Mutations in a minibinder designed against 40S ribosomal protein S7

The starting design is a 90-residue minibinder that lays its first strand alongside a strand of the target, 40S ribosomal protein S7 from placental mammals, and rests a helix on the adjoining sheet.

Target sequence: FFSASAKIVKPNGEKPDEFESGISQALLELEMNSDLKAQLRELNITAAKEIEVGGGRKAIIIFVPVLQLKSFQKIQVRLVRELEKKFSGKHVVFIAQRRILPKPTRKSRTKNKQKRTRSLTLTSV

Starting binder sequence: QKFELNFDDVEYEFLFGGYYGHMYREDDKVILKIEDKNGKGTYILEMTKDGKWKFYEDDNSFSFKSGSDDDSELQELIEIFIAIYKFLLQ

Co-folded model of the target and the binder:
């Protein structure tokens, strides 16, 4: 028997929250009840969040594994359409996080600091 | 104010509205390159730490109609990605 969390695998074994479980359930329903079964069978998301965009509008951010992003892209139109129907037409964005490789085995070769190094400071005031 | 930076070791790729986007840090800016899936061209959204942004086409290979209905779609695209950028900064 399938559970509502079948399509979400959180990092570090964290439990999905209610929103994330709802997204996972919607994906599971699509897998079981549509012609997308083969395409969704091996896919999962890693998180989902709802954000405010402005003017009272909201968007759904769905985090996916970077190695699966192209697979989500192939079915994006159909997948977004179904999710928008279930979630009141909110915008749906798929996001993959790519970790930039940490320094190679050897240290940065650095003359003090690279001009475009990641030694940046951002202020989000 | 101390703020932990979440773009130093990561980049993001996006799928939205048939667009593919790649967001990464460059110096004191965050850059989002947005490509049409049909290969028609590339848009650039630059976002600075003081909250200012600039949106433009990347090169001369674009043919772009000024003042068309596409302006509202692009404006919505910009608003959504700025919201995502602010969310990722948390």
């Amino acid at each position: 028997f399938f559970s509502a969390s079948a399509k979400i695998v959180k990092p570090n074994g964290e439990k999905p929250d209610e929103f994330e479980s709802g997204i996972s359930q919607a994906l599971l329903e699509l897998e079981m009840n549509s012609d997308l079964k083969a395409q969704l069978r091996e896919l999962n998301i890693t998180a989902a969040k709802e954000i405010e965009v402005g003017g009272g509008r909201k968007a759904i951010i769905i985090f996916v594994p970077v190695l699966q992003l192209k697979s989500f892209q192939k079915i994006q139109v159909r997948l977004v359409r179904e999710l928008e129907k279930k979630f009141s037409g909110k915008h749906v964005v798929f996001i993959a996080q790519r970790r930039i490789l940490p320094k190679p085995t050897r240290k940065s070769r650095t003359k003090n600091k690279q001009k475009r190094t990641r030694s940046l400071t951002l202020t989000s005031v | 104010q101390k703020f932990e930076l979440n773009f130093d070791d990561v980049e993001y790729e996006f799928l939205f509205g048939g667009y593919y986007g790649h967001m990464y840090r460059e110096d004191d800016k965050v850059i989002l390159k947005i490509e049409d899936k049909n290969g028609k061209g590339t848009y650039i959204l630059e976002m600075t730490k003081d909250g200012k942004w600039k949106f433009y086409e990347d090169d001369n290979s674009f043919s772009f109609k000024s003042g068309s209905d596409d302006d509202s779609e692009l404006q919505e695209l910009i608003e959504i990605f700025i919201a995502i950028y602010k969310f990722l900064l948390q």

Binder residues Asp9, Glu11, Glu13 and Leu15 form backbone hydrogen bonds with target Ile100, Arg98, Ala96 and Phe94, respectively, while Asp9 and Glu13 form salt bridges with target Arg99 and Arg98. The binder helix contributes Glu76, Glu79, Ile80, Ile84 and Phe87. All structures and outcomes here are computed by prediction, not measured. Each variant is compared with the template, the best design up to that point.

The first variant combines Glu11 to Gln with Glu26 to Asp. Glu11 pairs with the backbone of target Arg98 and touches Ile100; Glu26 has no steady target contact. According to the structural model, binding is essentially unaffected. Gln11 keeps both interactions, neither of which needs a charge, and Asp26 stays clear of the target.

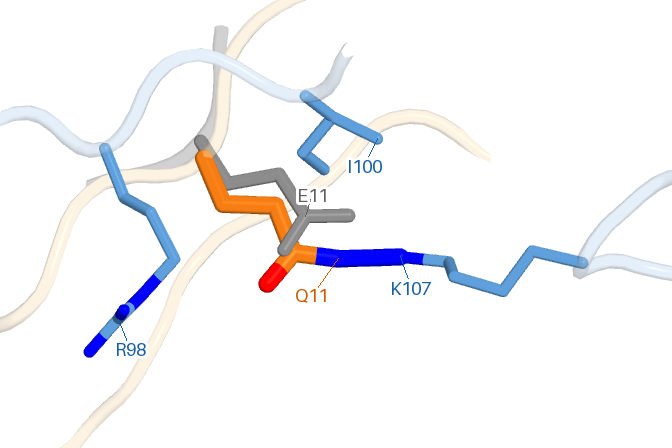
Glu11 to Gln near target Arg98 and Ile100, with the old side chain in gray, the new one in orange and target residues in blue. Here and below, any dashes link polar atoms that lie close in one sampled model; the text goes by what most predictions agree on, which may be fewer bonds.

Glu13 to Asp is tested with Phe64 to Tyr. Besides its backbone bond and salt bridge, Glu13 touches target Leu69, whereas Phe64 lies in a loop off the interface. With both mutations, the binder is predicted to bind much as before. Asp13 preserves all these interactions, suggesting that a shorter acid can still serve Arg98. Tyr64 gains no contact.

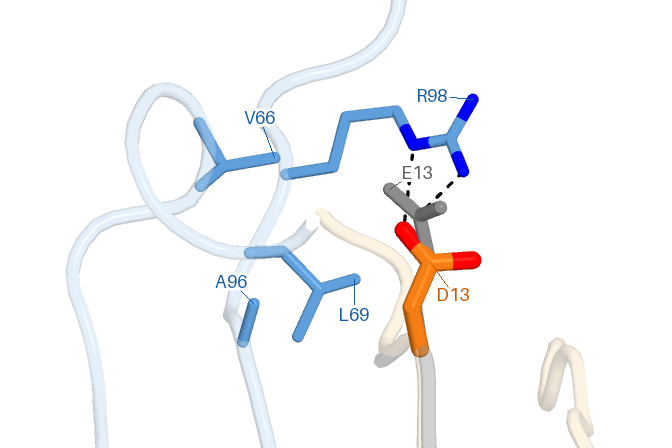
Glu13 to Asp near target Leu69, Ala96 and Arg98, with the old binder superimposed on the new pose.

Phe14 to Asn and Leu15 to Tyr alter adjacent strand positions. Phe14 lies against target Ile95, and Leu15 sits among Leu69, Phe72, Gln73 and Phe94. Relative to the template, this is predicted to be a far poorer binder. The pose shifts, Tyr15 loses Phe72 and Phe94, including the backbone pairing, and Asn14 puts a polar amide against Val93 and Ile95. Disturbed strand pairing and a poorer hydrophobic match could both contribute.

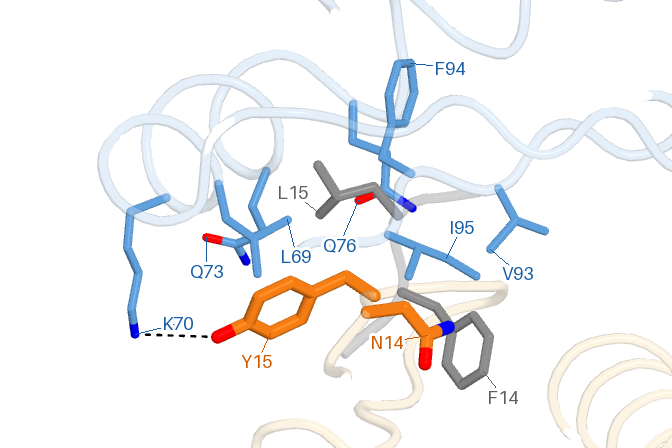
Leu15 to Tyr and Phe14 to Asn, with target Leu69, Gln73, Gln76, Phe94 and Ile95.

Arg25 to Gln and Glu26 to Trp replace second-strand residues that have no steady contact with the target. The binder's predicted hold stays about the same. Gln25 only grazes target Arg106 and Trp26 finds no partner, which probably explains why such different side chains are tolerated.

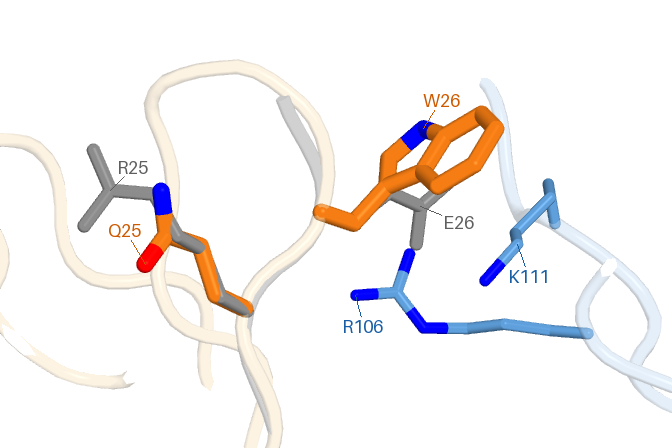
Glu26 to Trp and Arg25 to Gln near target Arg106 and Lys111, with the old binder superimposed.

The next variant carries Tyr12 to Asp and Glu79 to Arg. Tyr12 covers target Ile95 and hydrogen-bonds to Gln97, and Glu79 forms a salt bridge with Arg57. The computed result is a large loss of binding. In a shifted pose, Asp12 still reaches Ile95 and Gln97 but lacks the hydrogen bond, while Arg79 gives up the salt bridge and just brushes Val53 and Gly54. Trading an aromatic ring for a charge beside Ile95 is plausibly costly, although this pair does not separate the two effects.

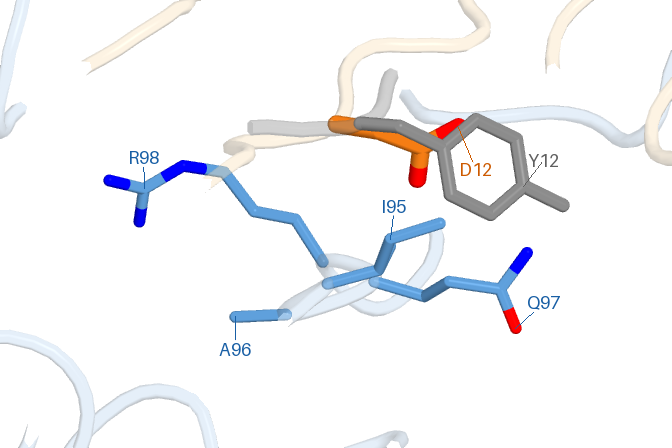
Tyr12 to Asp, with target Ile95, Ala96, Gln97 and Arg98.

Phe3 to Leu accompanies Leu15 to Arg. Phe3 is a loop residue without steady contact, and Leu15 occupies the site between the target's helix and strand. According to the model, these mutations sharply decrease binding. Leu3 reaches target Phe63 as the pose shifts. Arg15 keeps the backbone pairing and hydrogen-bonds to Gln73, but loses side-chain packing with Phe72 and Phe94. This largely nonpolar site probably accommodates a long, charged side chain poorly.

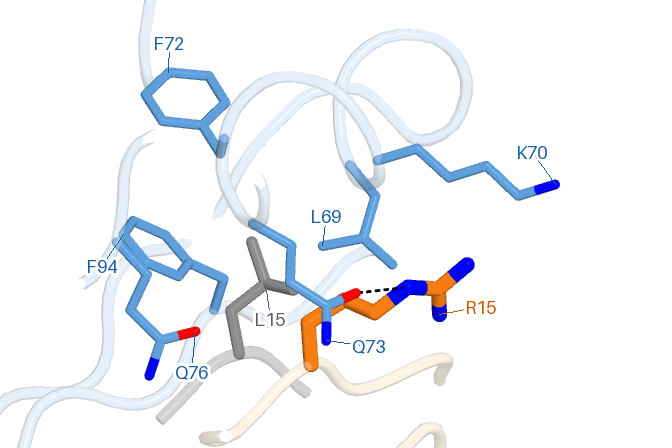
Leu15 to Arg, with target Leu69, Phe72, Gln73 and Phe94.

Glu13 to Lys is combined with Lys37 to Arg. Glu13 is the salt-bridge partner of target Arg98, and Lys37 only skims Val77. Once these are introduced, the binder is expected to bind more loosely. Lys13 retains its backbone bond but brings a positive charge close to Arg98, and the pose shifts, with binder Glu11 taking over the salt bridge. Arg37 makes no steady contact. Charge repulsion is the likeliest cause.

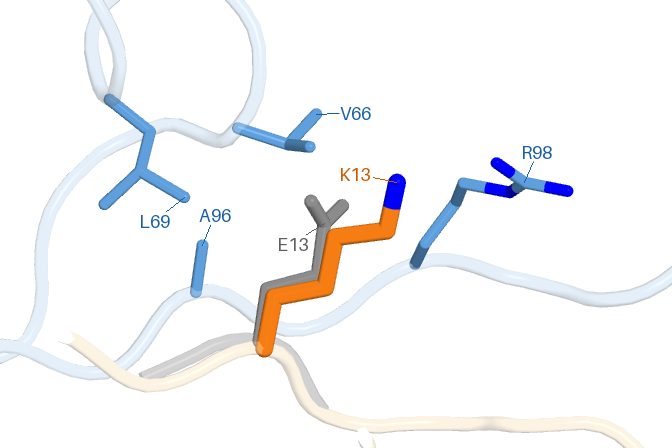
Glu13 to Lys, with target Val66, Leu69, Ala96 and Arg98.

Glu26 to Asp is next paired with Ile80 to Val. Glu26 is off the interface, and Ile80 rests against target Val53 and His91. Relative to the template, the variant is a better predicted binder, and both mutations are carried forward. Val80 keeps the same partners, binder Ala83 now reaches Val53, and Asp26 touches Thr110. The smaller valine may let the helix settle closer. Asp26 brought no gain alongside Gln11, which points toward Val80 without isolating it.

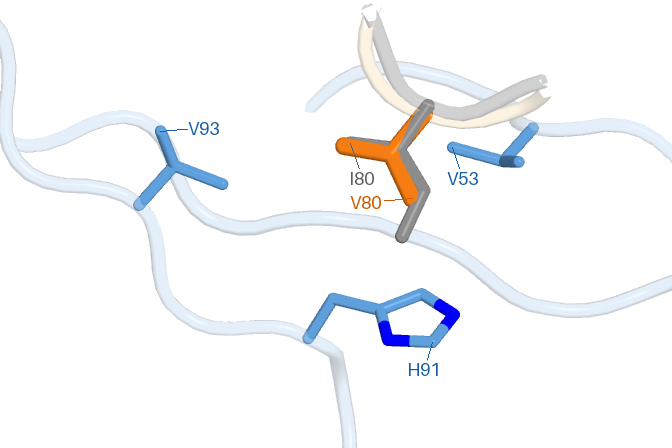
Ile80 to Val near target Val53, His91 and Val93, with the old binder superimposed.

On this template, Glu13 to Asp is joined by Tyr24 to Phe. Glu13 still engages target Leu69, Ala96 and Arg98, while Tyr24 has marginal contact with Asn112. The modelled hold on the target is about unchanged. Asp13 again keeps the salt bridge, and Phe24 meets Arg109. Other contacts with the target's C-terminal stretch come and go without evident net effect.

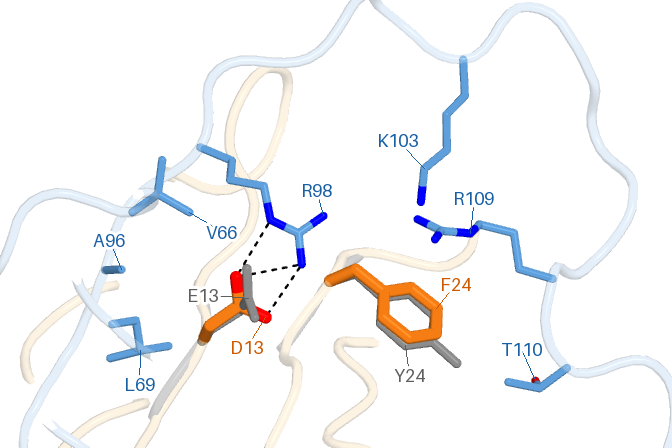
Glu13 to Asp and Tyr24 to Phe, with target Leu69, Ala96, Arg98 and Arg109.

Phe14 to Ile is tested with Glu79 to Arg. Phe14 contacts target Ile95; in the current template Glu79 has no salt bridge and only grazes Val53 and Gly54. The computed outcome is a gain in binding, and this variant becomes the template. Ile14 retains Ile95, Arg79 lies more fully against Val53 and Gly54, and binder Phe87 picks up Ile61. Isoleucine favors strand conformations and arginine offers a long aliphatic stem, so either could help. The result also makes Asp12 the likelier cause of the earlier loss involving Arg79, though the template differed.

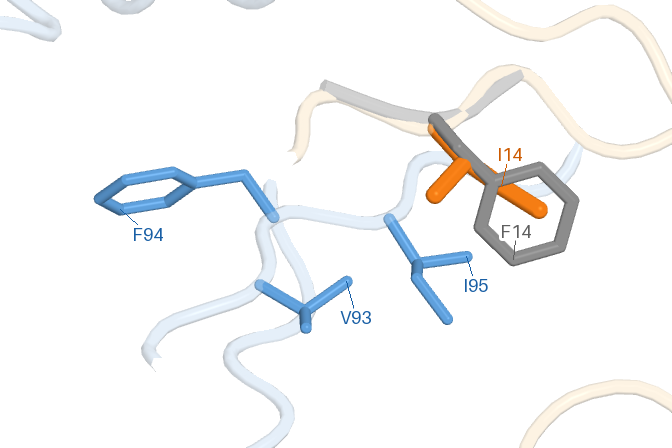
Phe14 to Ile, with target Val93, Phe94 and Ile95.

Lys2 to Asp comes with Glu11 to Phe. Lys2 has no steady partner, while Glu11 now adds a salt bridge with target Lys103 to its Arg98 and Ile100 contacts. According to the model, binding decreases. Phe11 keeps the backbone bond and lies against Arg98 and Ile100, but the salt bridge disappears, as does the hydrogen bond from binder Tyr12 to Gln97. A bulky ring may disturb this part of the strand, though Asp2, still without contacts, cannot be excluded.

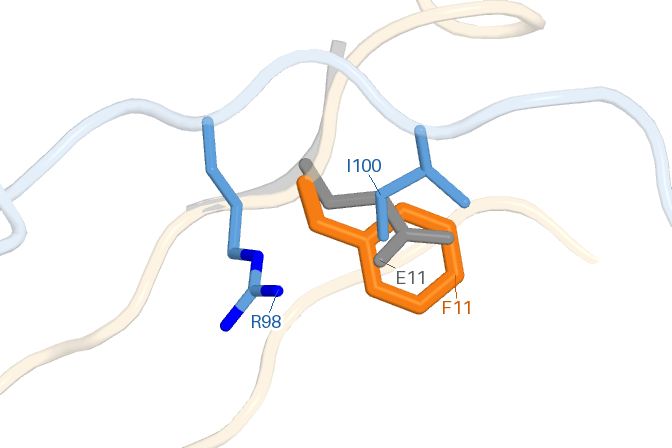
Glu11 to Phe near target Arg98 and Ile100, with the old binder superimposed.

Glu76 to Arg and Leu88 to Gly both fall in the helix. Glu76 hydrogen-bonds to target His91, and Leu88 touches Phe63. With these mutations, the binder is predicted to bind more loosely. Arg76 stays beside His91 without the hydrogen bond, Gly88 makes no contact, and in the shifted pose binder Phe87 leaves Ile61 and Phe63. Either end of the helix could be responsible, and glycine may also destabilize it.

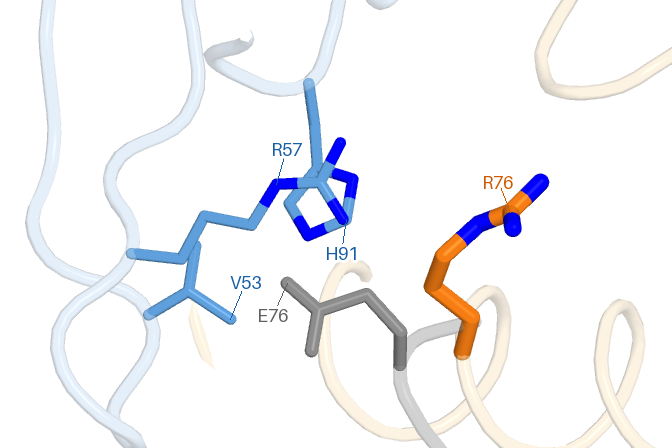
Glu76 to Arg, with target Val53, Arg57 and His91.

Leu15 to Ile is combined with Ile84 to Gly. In this template Leu15 contacts target Leu69, Gln73 and Phe94, and Ile84 contacts Val93. The variant is a much poorer predicted binder than the template. Ile15 retains leucine's partners, but Gly84 loses Val93, the pose shifts, and Phe87 again leaves Ile61 and Phe63. Removing a hydrophobic support from the helix is the more visible explanation, although isoleucine's different branching may also matter.

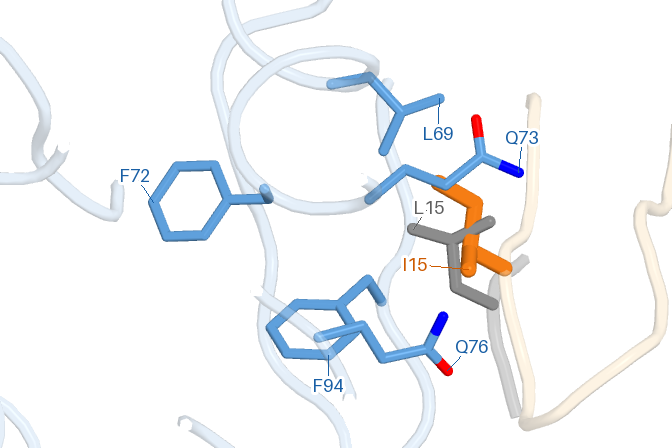
Leu15 to Ile, with target Leu69, Phe72, Gln73 and Phe94.

Glu11 to Gln is now paired with Lys37 to Leu. Glu11 holds the salt bridge to target Lys103, and Lys37 has no steady contact. The binder's hold is expected to remain as it was. Gln11 keeps Arg98 and Ile100 but not the salt bridge, and Leu37 just brushes Gln73. The bridge therefore seems dispensable, and its loss alone is unlikely to explain the Phe11 result.

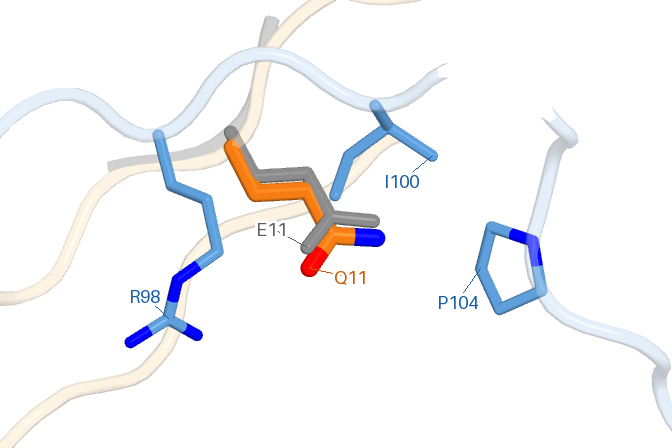
Glu11 to Gln near target Arg98, Ile100 and Pro104, with the old binder superimposed.

Another variant joins Glu11 to Gln with Phe64 to Tyr. Glu11 engages target Arg98, Ile100 and Lys103, while Phe64 remains off the interface. The calculation shows no appreciable difference in binding. Gln11 keeps only the backbone bond to Arg98, and Tyr64 makes no contact, suggesting that the main chain does most of the work at position 11.

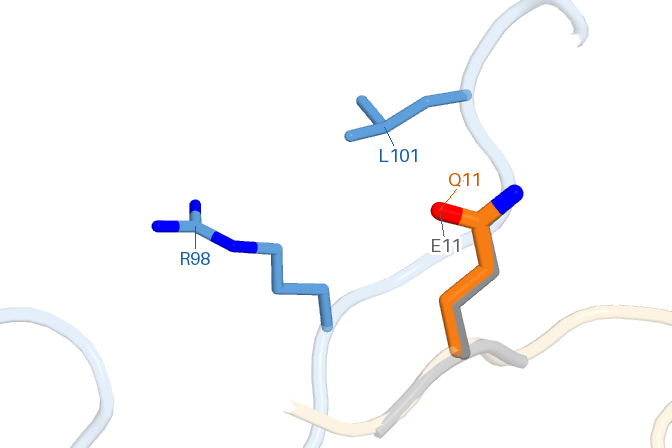
Glu11 to Gln, with target Arg98 and Leu101.

Lys37 to Leu and Ile44 to Arg change a loop residue and a fourth-strand residue, neither in steady contact with the target. According to the model, binding is largely unaffected. The pose shifts and Leu37 settles against target Gln73, while Arg44 finds no partner. This peripheral contact apparently adds little.

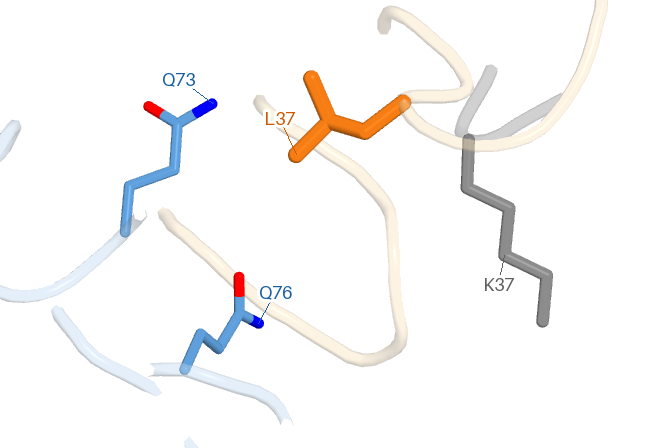
Lys37 to Leu, with target Gln73 and Gln76.

Glu13 to Trp and Ile14 to Val alter the pairing strand. Glu13 interacts with target Leu69, Ala96 and Arg98, and Ile14 with Ile95. Once both are present, the binder is predicted to bind less tightly. Trp13 keeps Leu69 and the backbone bond but cannot form the salt bridge, Val14 still touches Ile95, and binder Tyr12 loses its hydrogen bond to Gln97. The Asp13 and Lys13 results suggest that the missing negative charge matters, though the smaller valine may contribute.

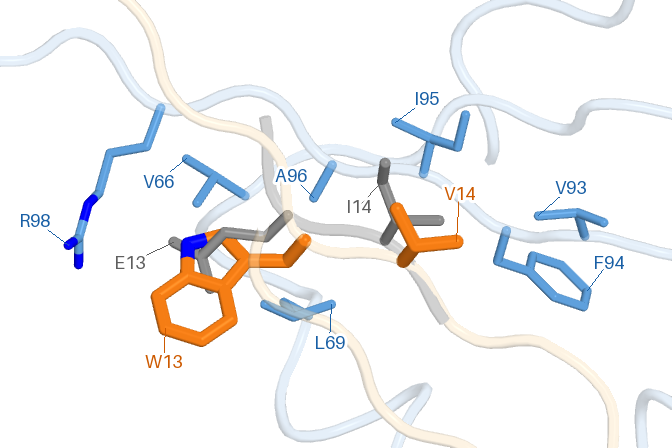
Glu13 to Trp and Ile14 to Val, with target Leu69, Ile95, Ala96 and Arg98.

Phe16 to Tyr is tested with Ile84 to Leu. Phe16 lies against target His91 and Val93, and Ile84 also touches Val93. The variant is computed to be about equivalent to the template. Tyr16 adds a hydrogen bond to His91, and Leu84 moves to Ile61 and Ile95 as the pose shifts. Binder Val80 loses Val53 and Phe87 loses Ile61, so gains and losses may cancel.

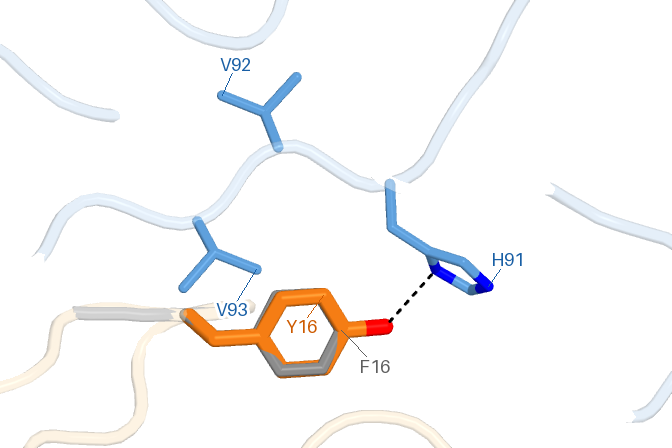
Phe16 to Tyr near target His91, Val92 and Val93, with the old binder superimposed.

The best design overall carries Phe14 to Ile, Glu26 to Asp, Glu79 to Arg and Ile80 to Val. It is predicted to bind better than the starting design, and its interface is modelled with confidence.

Final binder sequence: QKFELNFDDVEYEILFGGYYGHMYRDDDKVILKIEDKNGKGTYILEMTKDGKWKFYEDDNSFSFKSGSDDDSELQELIRVFIAIYKFLLQ

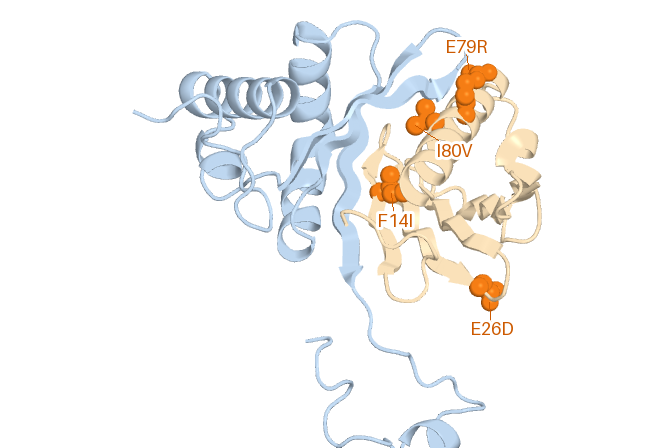
The final complex, with the target in pale blue, the binder in pale orange and side chains that differ from the start as orange spheres.

For this target, the predictions favor a binder strand whose backbone pairs with target Phe94 through Ile100, although every inference about a single side chain rests on paired mutations. On the binder, they favor tyrosine at 12 for target Ile95 and Gln97, an acid at 13 for Arg98, a hydrophobic residue such as isoleucine at 14, leucine at 15 and an aromatic ring at 16. Position 11 accepts glutamate or glutamine.

On the binder helix, the favored arrangement is Glu76 at target His91, Arg79 and the compact Val80 over Val53, isoleucine or leucine at 84, and Phe87 and Leu88 near Phe63. Changes at binder positions 24, 25, 37, 44 and 64 bring no predicted gain. The choices to avoid are those found in the weaker predicted binders, chiefly a bulky ring at 11, aspartate at 12, loss of the acid at 13, asparagine at 14, replacement of Leu15, arginine at 76, and glycine where the helix meets the target.